# Nanobody variants against Protein yippee-like

The target is Protein yippee-like, from saccharomyceta.

Target sequence: MGFRYTEYLDGQVYRCKKCGQHLTTHDDLMSKSFKGAMGTAYLFKKVVNIQEHEVVEKEMTTGKHLVCDITCGECTTTLGWKYIKAFEKQEKYKEDKYILEKYFMTAPRLSQQRFV

Starting nanobody, numbered sequentially along the chain: EVQLVESGGGLVQPGGSLRLSCAASGFLGRFYWESWVRQAPGKGLEWIGRIFPSGGTEYNPSLKSLVTISRDNSKNTLYLQMNSLRAEDTATYYCARVDFIEWDPSYIWGQGTTVTVSS

The predicted pose of the binder on its target:
């Protein structure tokens, strides 16, 4: 069966700005001090409901990394990337962690909050 | 300046159906969430549902089987289809647009259109 699983998140939830898909929670936020193509980006421990693309090598200001781009699993819009490997020892804390660019997501809100 | 204007309200019999329209002025250049909200006489605001830039929708669970939200981008118009109307659906109906440019939501509201469900 090829059904895509969609995970509902509870608590303070970040959502895809284009389609409202649940992405991650505020409890998973690690750092607000990153940058992506569209400005400020946030590092998270866990992100769901996404598609991970091919792993590529990237030279960054903090050294060489292996990363994969991530897109929204529902609407395919660009979201950020996942760190696969960091070659510099001081950057290893990023491995298996996710970057979401602030531009592509909403501010976190309670999952039960309604527009009034 | 963006303005929202609702229309299509009026008197309808119980069990009937009605389609409301929300015409937007201005042009789309941003990610906007667009919503329908209603207020029954003497009551607070009740969220009906919203439509995302992708075209996906999300509804108040208590109203989900009775309403459908759609959008015609060529006409810059949002719609609310309501079915099986009851007296408790009597309310002023508003459309709203939320702009998340700065993460502080900016809300734009229409002036409302009144629906009366009466036998």
């Amino acid at each position: 069966m090829g059904f895509r699983y969609t995970e509902y998140l509870d608590g303070q939830v970040y959502r895809c700005k284009k389609c409202g898909q649940h992405l991650t929670t505020h409890d998973d936020l690690m750092s607000k001090s990153f940058k992506g193509a569209m400005g400020t980006a946030y590092l998270f421990k866990k992100v769901v409901n996404i598609q991970e693309h091919e792993v590529v090598e990237k030279e960054m200001t903090t050294g060489k990394h292996l990363v994969c781009d991530i897109t929204c699993g529902e609407c395919t819009t660009t979201l950020g990337w996942k760190y696969i490997k960091a070659f510099e020892k001081q950057e290893k804390y990023k491995e298996d962690k996710y970057i979401l660019e602030k531009y592509f997501m909403t501010a976190p809100r309670l999952s039960q909050q309604r527009f009034v | 300046e963006v303005q929202l204007v609702e229309s299509g309200g009026g008197l309808v019999q119980p069990g009937g159906s009605l389609r409301l329209s929300c015409a937007a002025s201005g042009f789309l250049g941003r990610f906007y969430w667009e919503s329908w909200v209603r207020q029954a006489p003497g009551k607070g605001l009740e969220w009906i549902g919203r439509i995302f830039p992708s075209g996906g929708t999300e509804y108040n669970p208590s109203l989900k089987s009775l309403v459908t939200i759609s959008r015609d981008n060529s006409k810059n118009t949002l719609y609310l289809q309501m079915n099986s109307l009851r007296a408790e659906d009597t309310a002023t109906y508003y459309c709203a647009r939320v702009d998340f440019i700065e993460w502080d939501p900016s809300y734009i509201w229409g002036q409302g259109t009144t629906v009366t469900v009466s036998s």

Nothing here is measured in a lab: every structure and every outcome is a computed prediction.

1. We begin with the swap W103Y, in the nanobody's CDR3. Predicted affinity decreases sharply against the template, our best design so far, which for now is the starting sequence. In the template, Trp103 rests against a broad patch of the target: Tyr14, Tyr42, Lys102, Met105, Thr106 and Ala107. With tyrosine, the nanobody has no reliable placement on the target. Tyrosine is still aromatic, so the patch probably needs the size and shape of tryptophan's double ring.

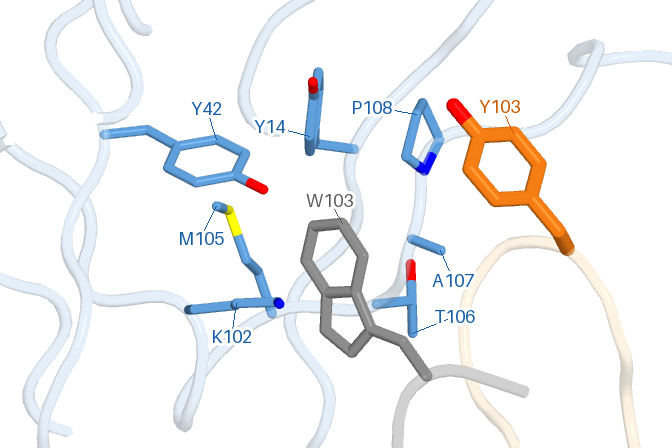
W103Y laid onto the template's pose, with the old side chain in gray, the new one in orange and target residues, including Tyr14, Tyr42 and Lys102, in blue. Throughout, dashed lines are the polar contacts of just the one model drawn; some don't hold up in repeat predictions, and the text doesn't count them.

2. Next comes P53E, in CDR2, and this candidate underperforms badly in silico. Pro53 lies against the target's Lys18. You might expect a glutamate to pair with that lysine, but no dependable complex emerges. Proline's compact ring may matter both as a contact and as a restraint on the loop.

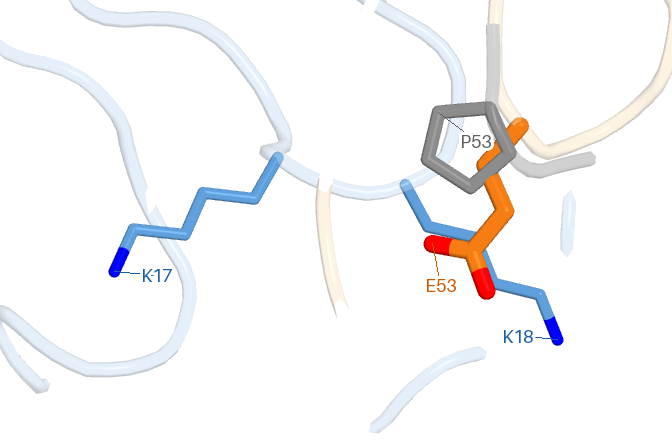
P53E beside the target's Lys17 and Lys18.

3. One position along, S54F brings a large decrease in predicted affinity. Ser54 hydrogen-bonds to the backbone of the target's Lys18, in part through its own backbone, and touches Lys18 and Cys19. The phenylalanine candidate cannot be placed with confidence. Backbone hydrogen bonds need a close approach, which a bulky ring plausibly prevents.

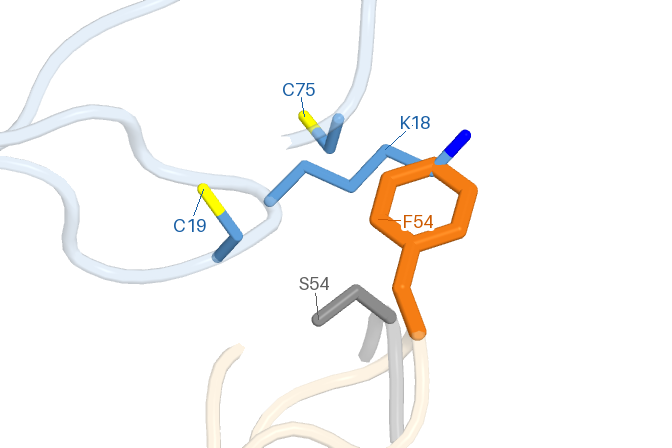
S54F overlaid on the template's pose, with the target's Lys18, Cys19 and Cys75.

4. Staying in CDR2, we try R50G, and predicted affinity decreases steeply. Arg50 only grazes the target's Phe115, yet without it the binding mode becomes uncertain. That faint contact doesn't explain the result. Perhaps glycine loosens the base of the loop.

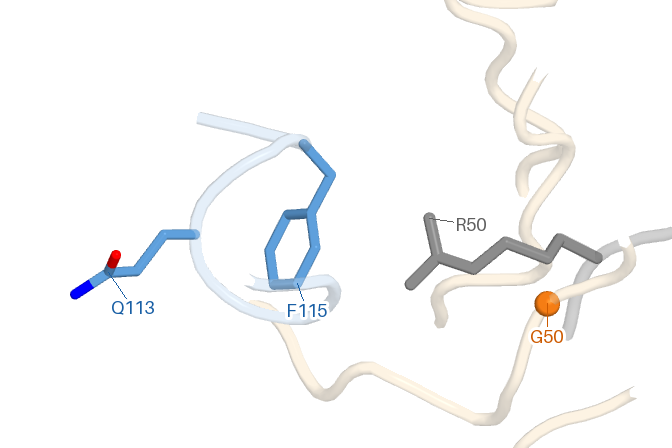
R50G near the target's Gln113 and Phe115.

5. Now to CDR1, with W33R. This candidate underperforms the template by a wide margin in silico. Trp33 packs against the target's Arg15 and Thr106 and hydrogen-bonds to the backbone of its Lys17. Arginine yields no trustworthy pose. The likely cost is the lost indole ring, and a positive charge beside Arg15 may add to it.

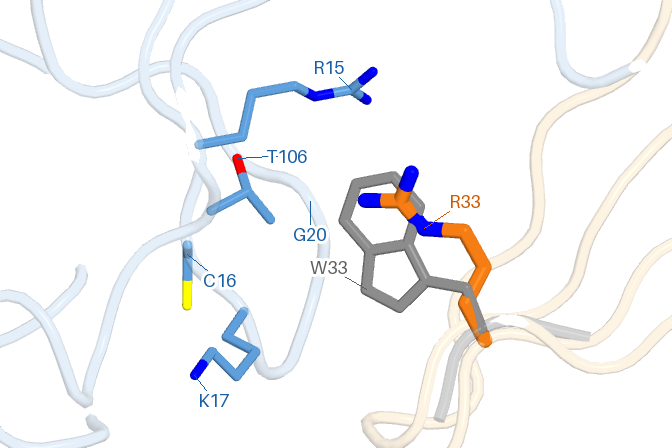
W33R superimposed on the template's pose, among the target's Arg15, Lys17 and Thr106.

6. At the same position, W33Y decreases predicted affinity greatly. The packing and hydrogen bond of Trp33 give way to an unresolved binding mode. Tyrosine is neutral and aromatic, so charge repulsion cannot account for both swaps. The site seems to want tryptophan's particular geometry, a wide flat face with a hydrogen-bond donor on its edge.

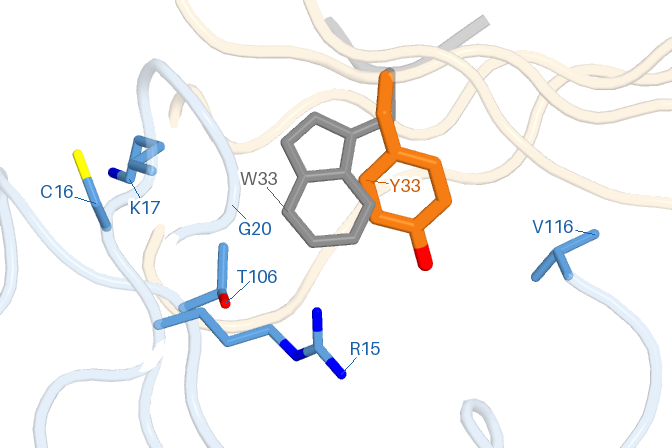
W33Y with target residues including Arg15, Lys17, Gly20 and Thr106.

7. With A96F, at the base of CDR3, the candidate underperforms heavily in silico. Ala96 has no consistent contact with the target, and the phenylalanine version has no settled pose, so contacts offer no explanation. One possibility is that a large ring crowds the neighbouring nanobody residues that receive the target's Phe115.

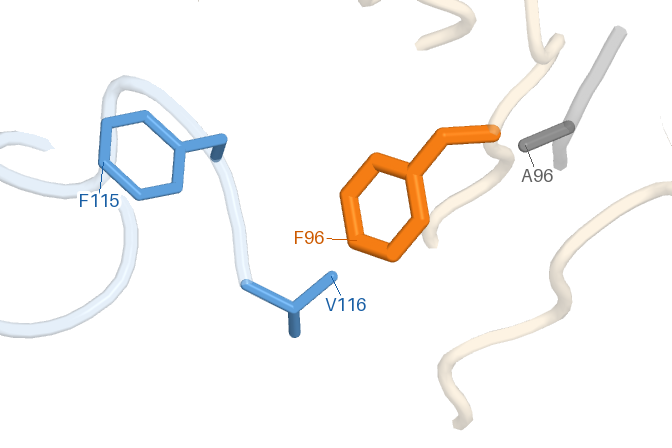
A96F near the target's Phe115 and Val116.

8. We return to CDR2 for P53W, and the decrease in predicted affinity is large. Where Pro53 meets the target's Lys18, tryptophan leaves us without a convincing complex. An acid and a large aromatic now give the same result, which suggests that the trouble is losing proline itself.

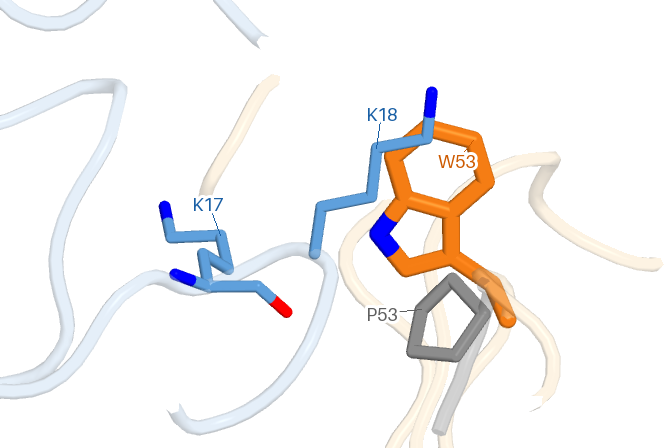
P53W laid onto the template's pose, next to the target's Lys17 and Lys18.

9. This candidate pairs S35G in CDR1 with Y107F in CDR3. It underperforms severely in silico. In the template both positions face the target's Phe115: Ser35 brushes it and Tyr107 packs against it. After the swaps, the nanobody's position is in doubt. Each swap removes a hydroxyl, and glycine also adds flexibility, but we cannot say which change is responsible.

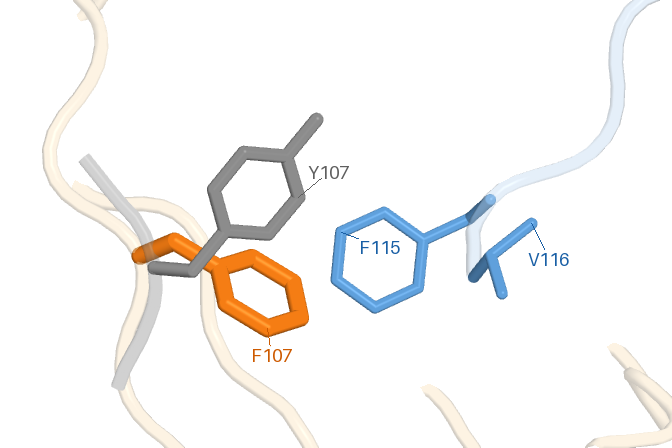
Y107F overlaid on the template's pose, with the target's Phe115 and Val116.

10. Here P53E and S54Q come together in CDR2, and predicted affinity decreases sharply. The original pair holds the target's Lys18 and Cys19 through packing and hydrogen bonds, while the new pair gives no reliable arrangement. Since P53E does this much alone, we learn little about glutamine at position 54.

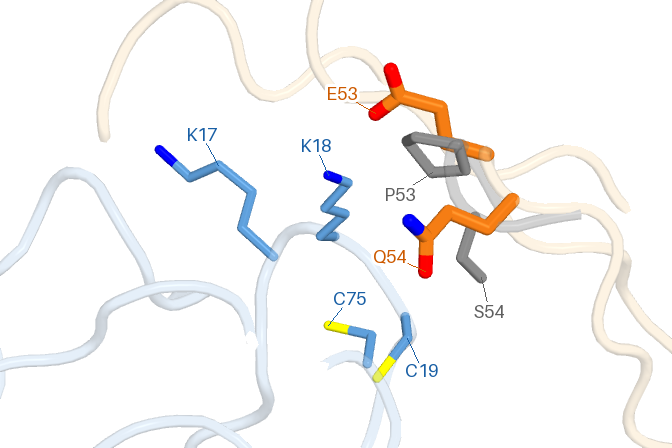
P53E and S54Q beside the target's Lys17, Lys18, Cys19 and Cys75.

11. Now we combine S35V in CDR1 with I101D in CDR3. Predicted affinity increases. Ser35 only brushes the target's Phe115, whereas Val35 packs against its Val116. Ile101 has no lasting contact, and Asp101 just reaches the target's Lys17. Elsewhere, the nanobody's Arg30 gains a hydrogen bond to the target's Tyr103. A small hydrophobic side chain plausibly suits the target's nonpolar final residues, and an acid may suit the neighbourhood of a lysine, but the two effects aren't separated. Both swaps go into the template.

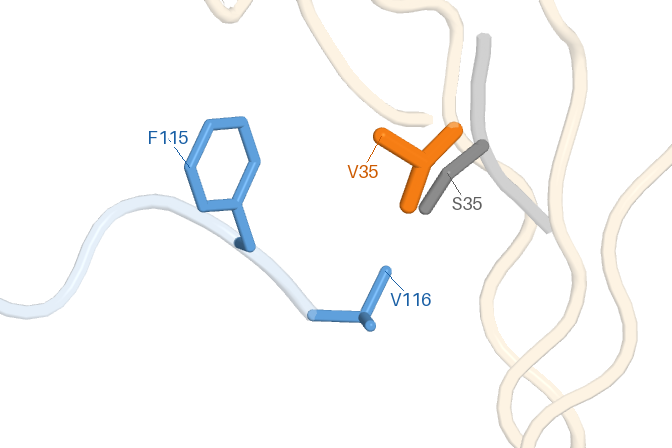
S35V with the target's Phe115 and Val116.

12. Two CDR3 swaps follow, V98E and W103D, and the candidate underperforms the new template in silico. Val98 touches the target's Val116, while Glu98 lies against its Arg109 and forms a salt bridge. Asp103 keeps only a glancing contact with the target's Lys102, out of the whole patch that tryptophan covers. The pose also shifts. The nanobody's Phe100 picks up Arg109, but its Arg30 loses the hydrogen bond to the target's Tyr103, and its Phe31 leaves the target's Lys17 and Tyr103. Given candidate 1, losing tryptophan is the likelier cause, though this pair alone cannot establish that.

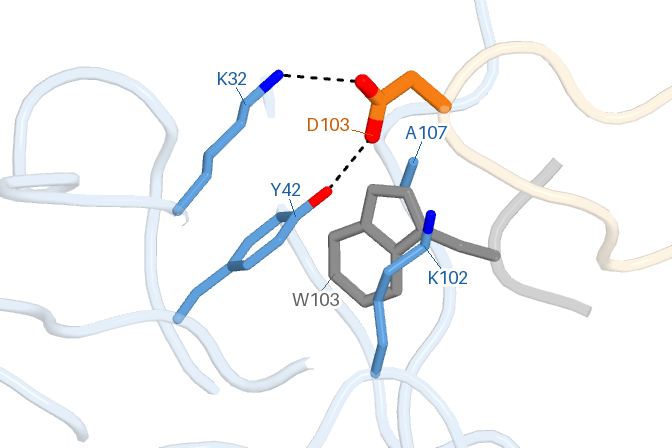
W103D with the template nanobody laid onto the new pose, near the target's Lys32, Tyr42, Lys102 and Ala107.

13. Back in CDR1, V35W produces a steep decrease in predicted affinity. Val35 fits against the target's Val116, and with tryptophan no clear binding mode remains. Both residues are hydrophobic, so size is the probable issue: there seems to be room here for only a modest side chain.

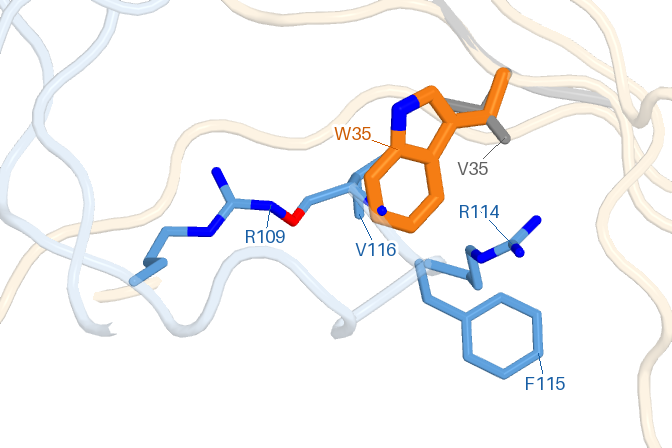
V35W superimposed on the template's pose, with the target's Arg109, Arg114, Phe115 and Val116.

14. The candidate carrying F100L, in CDR3, outperforms the template in silico. Phe100 packs against the target's Lys17 and Thr106, and its backbone hydrogen-bonds to Lys17. Leu100 keeps both interactions with Lys17 and lets go of Thr106. Meanwhile, the nanobody's Arg50 settles against the target's Arg114 and hydrogen-bonds to its backbone. The smaller leucine may let the surrounding interface fit better while still covering the lysine's hydrocarbon stem. We carry Leu100 forward.

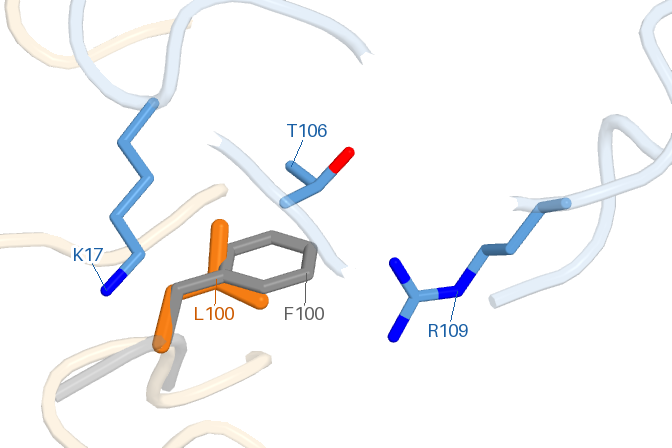
F100L among the target's Lys17, Thr106 and Arg109.

15. With W103M, also in CDR3, predicted affinity decreases greatly. Of the patch under Trp103, methionine retains only the target's Lys102. There are smaller rearrangements too: the nanobody's Arg50 trades packing against the target's Arg114 for Val116, and its Leu100 reaches the target's Thr106. Methionine is hydrophobic, but a thin, flexible chain apparently cannot stand in for a broad ring system.

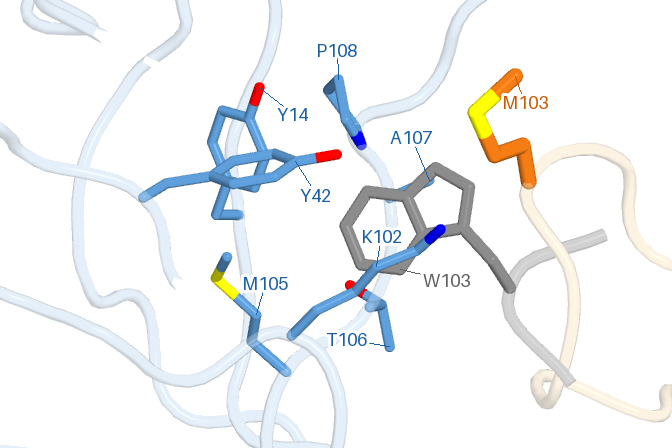
W103M with target residues including Tyr14, Tyr42, Lys102 and Met105.

16. Now we take the CDR3 swap V98E by itself, and predicted affinity increases. In the current template, Val98 has no persistent target contact. Glu98 forms a salt bridge with the target's Arg109, which seems to outweigh the packing lost by the nanobody's Arg50 and Ser54 against the target's Arg114 and Lys18, respectively. Glu98 joins the template. This also points to W103D as the problem in candidate 12, and shows how a useful swap can be hidden by its partner.

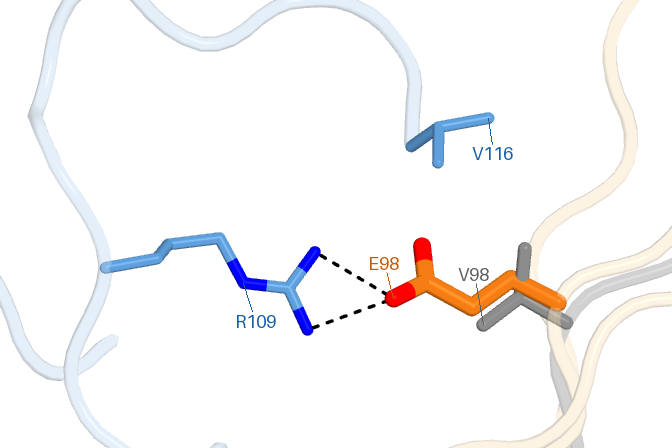
V98E beside the target's Arg109 and Val116.

17. This candidate combines W33I in CDR1 with F52R in CDR2, and it underperforms by a long way in silico. In the template, Trp33 contacts the target's Arg15, Gly20 and Thr106 and hydrogen-bonds to the Lys17 backbone, while Phe52 covers the target's Cys19 and Gly20. With both rings gone, no credible pose is found. The earlier swaps at position 33 make W33I a suspect, but the share due to F52R is unknown.

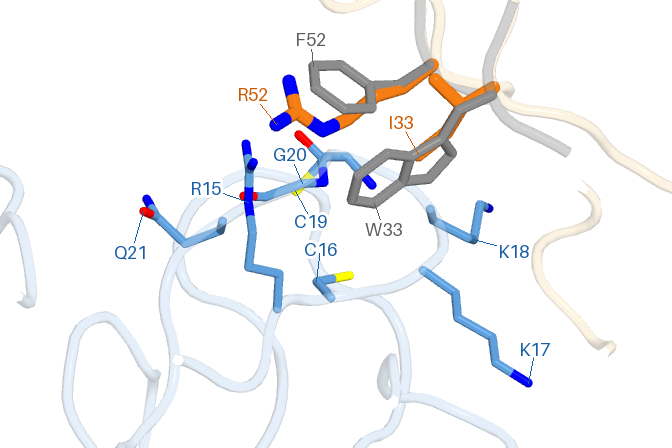
W33I and F52R laid onto the template's pose, along the target's stretch from Arg15 to Gln21.

The best design overall is candidate 16, which carries S35V, V98E, F100L and I101D. It far outperforms the starting nanobody in silico, and its interface is predicted with confidence.

Final sequence: EVQLVESGGGLVQPGGSLRLSCAASGFLGRFYWEVWVRQAPGKGLEWIGRIFPSGGTEYNPSLKSLVTISRDNSKNTLYLQMNSLRAEDTATYYCAREDLDEWDPSYIWGQGTTVTVSS

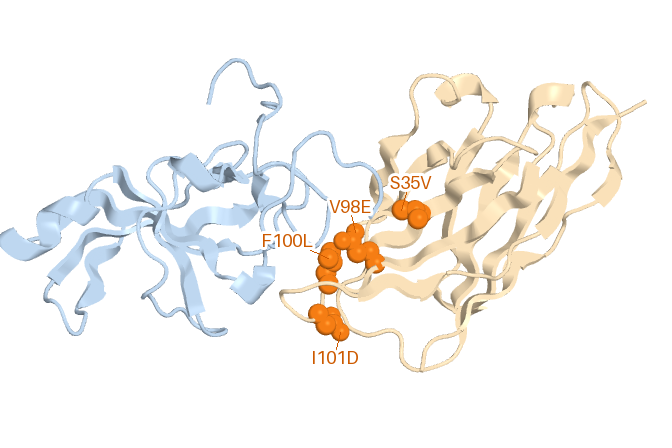
The whole final complex, with the target in pale blue, the nanobody in pale orange and the side chains that differ from the start as orange spheres.

So what does this target want from a binder? The predictions favor keeping two tryptophans. The nanobody's Trp103 spans the target patch around Tyr14, Tyr42 and Met105, and its Trp33 joins packing to a hydrogen bond with the backbone of the target's Lys17. Even tyrosine is a poor substitute at either position.

Along the target's Arg15 to Gly20 stretch, the predictions favor a close-fitting CDR2, with rigid Pro53 and small, polar Ser54, and with Arg50 retained at its base. The nanobody's Phe31 and Phe52 add aromatic packing and its Glu58 pairs with Arg15, though none of these three is tested alone. At binder position 100, leucine is preferred to phenylalanine against the target's Lys17.

Toward the target's C-terminus, the predictions favor an acid at binder position 98 to meet Arg109. The target's Phe115 sits among the nanobody's nonpolar Val35, Val37, Ala96 and Trp109, and its Val116 lies against the nanobody's Tyr107. Val35 and Asp101 are supported only as a pair.

What the predictions disfavor is replacing either tryptophan or the proline, cutting Arg50 down to glycine, and putting large aromatic rings at binder positions 35, 54 or 96.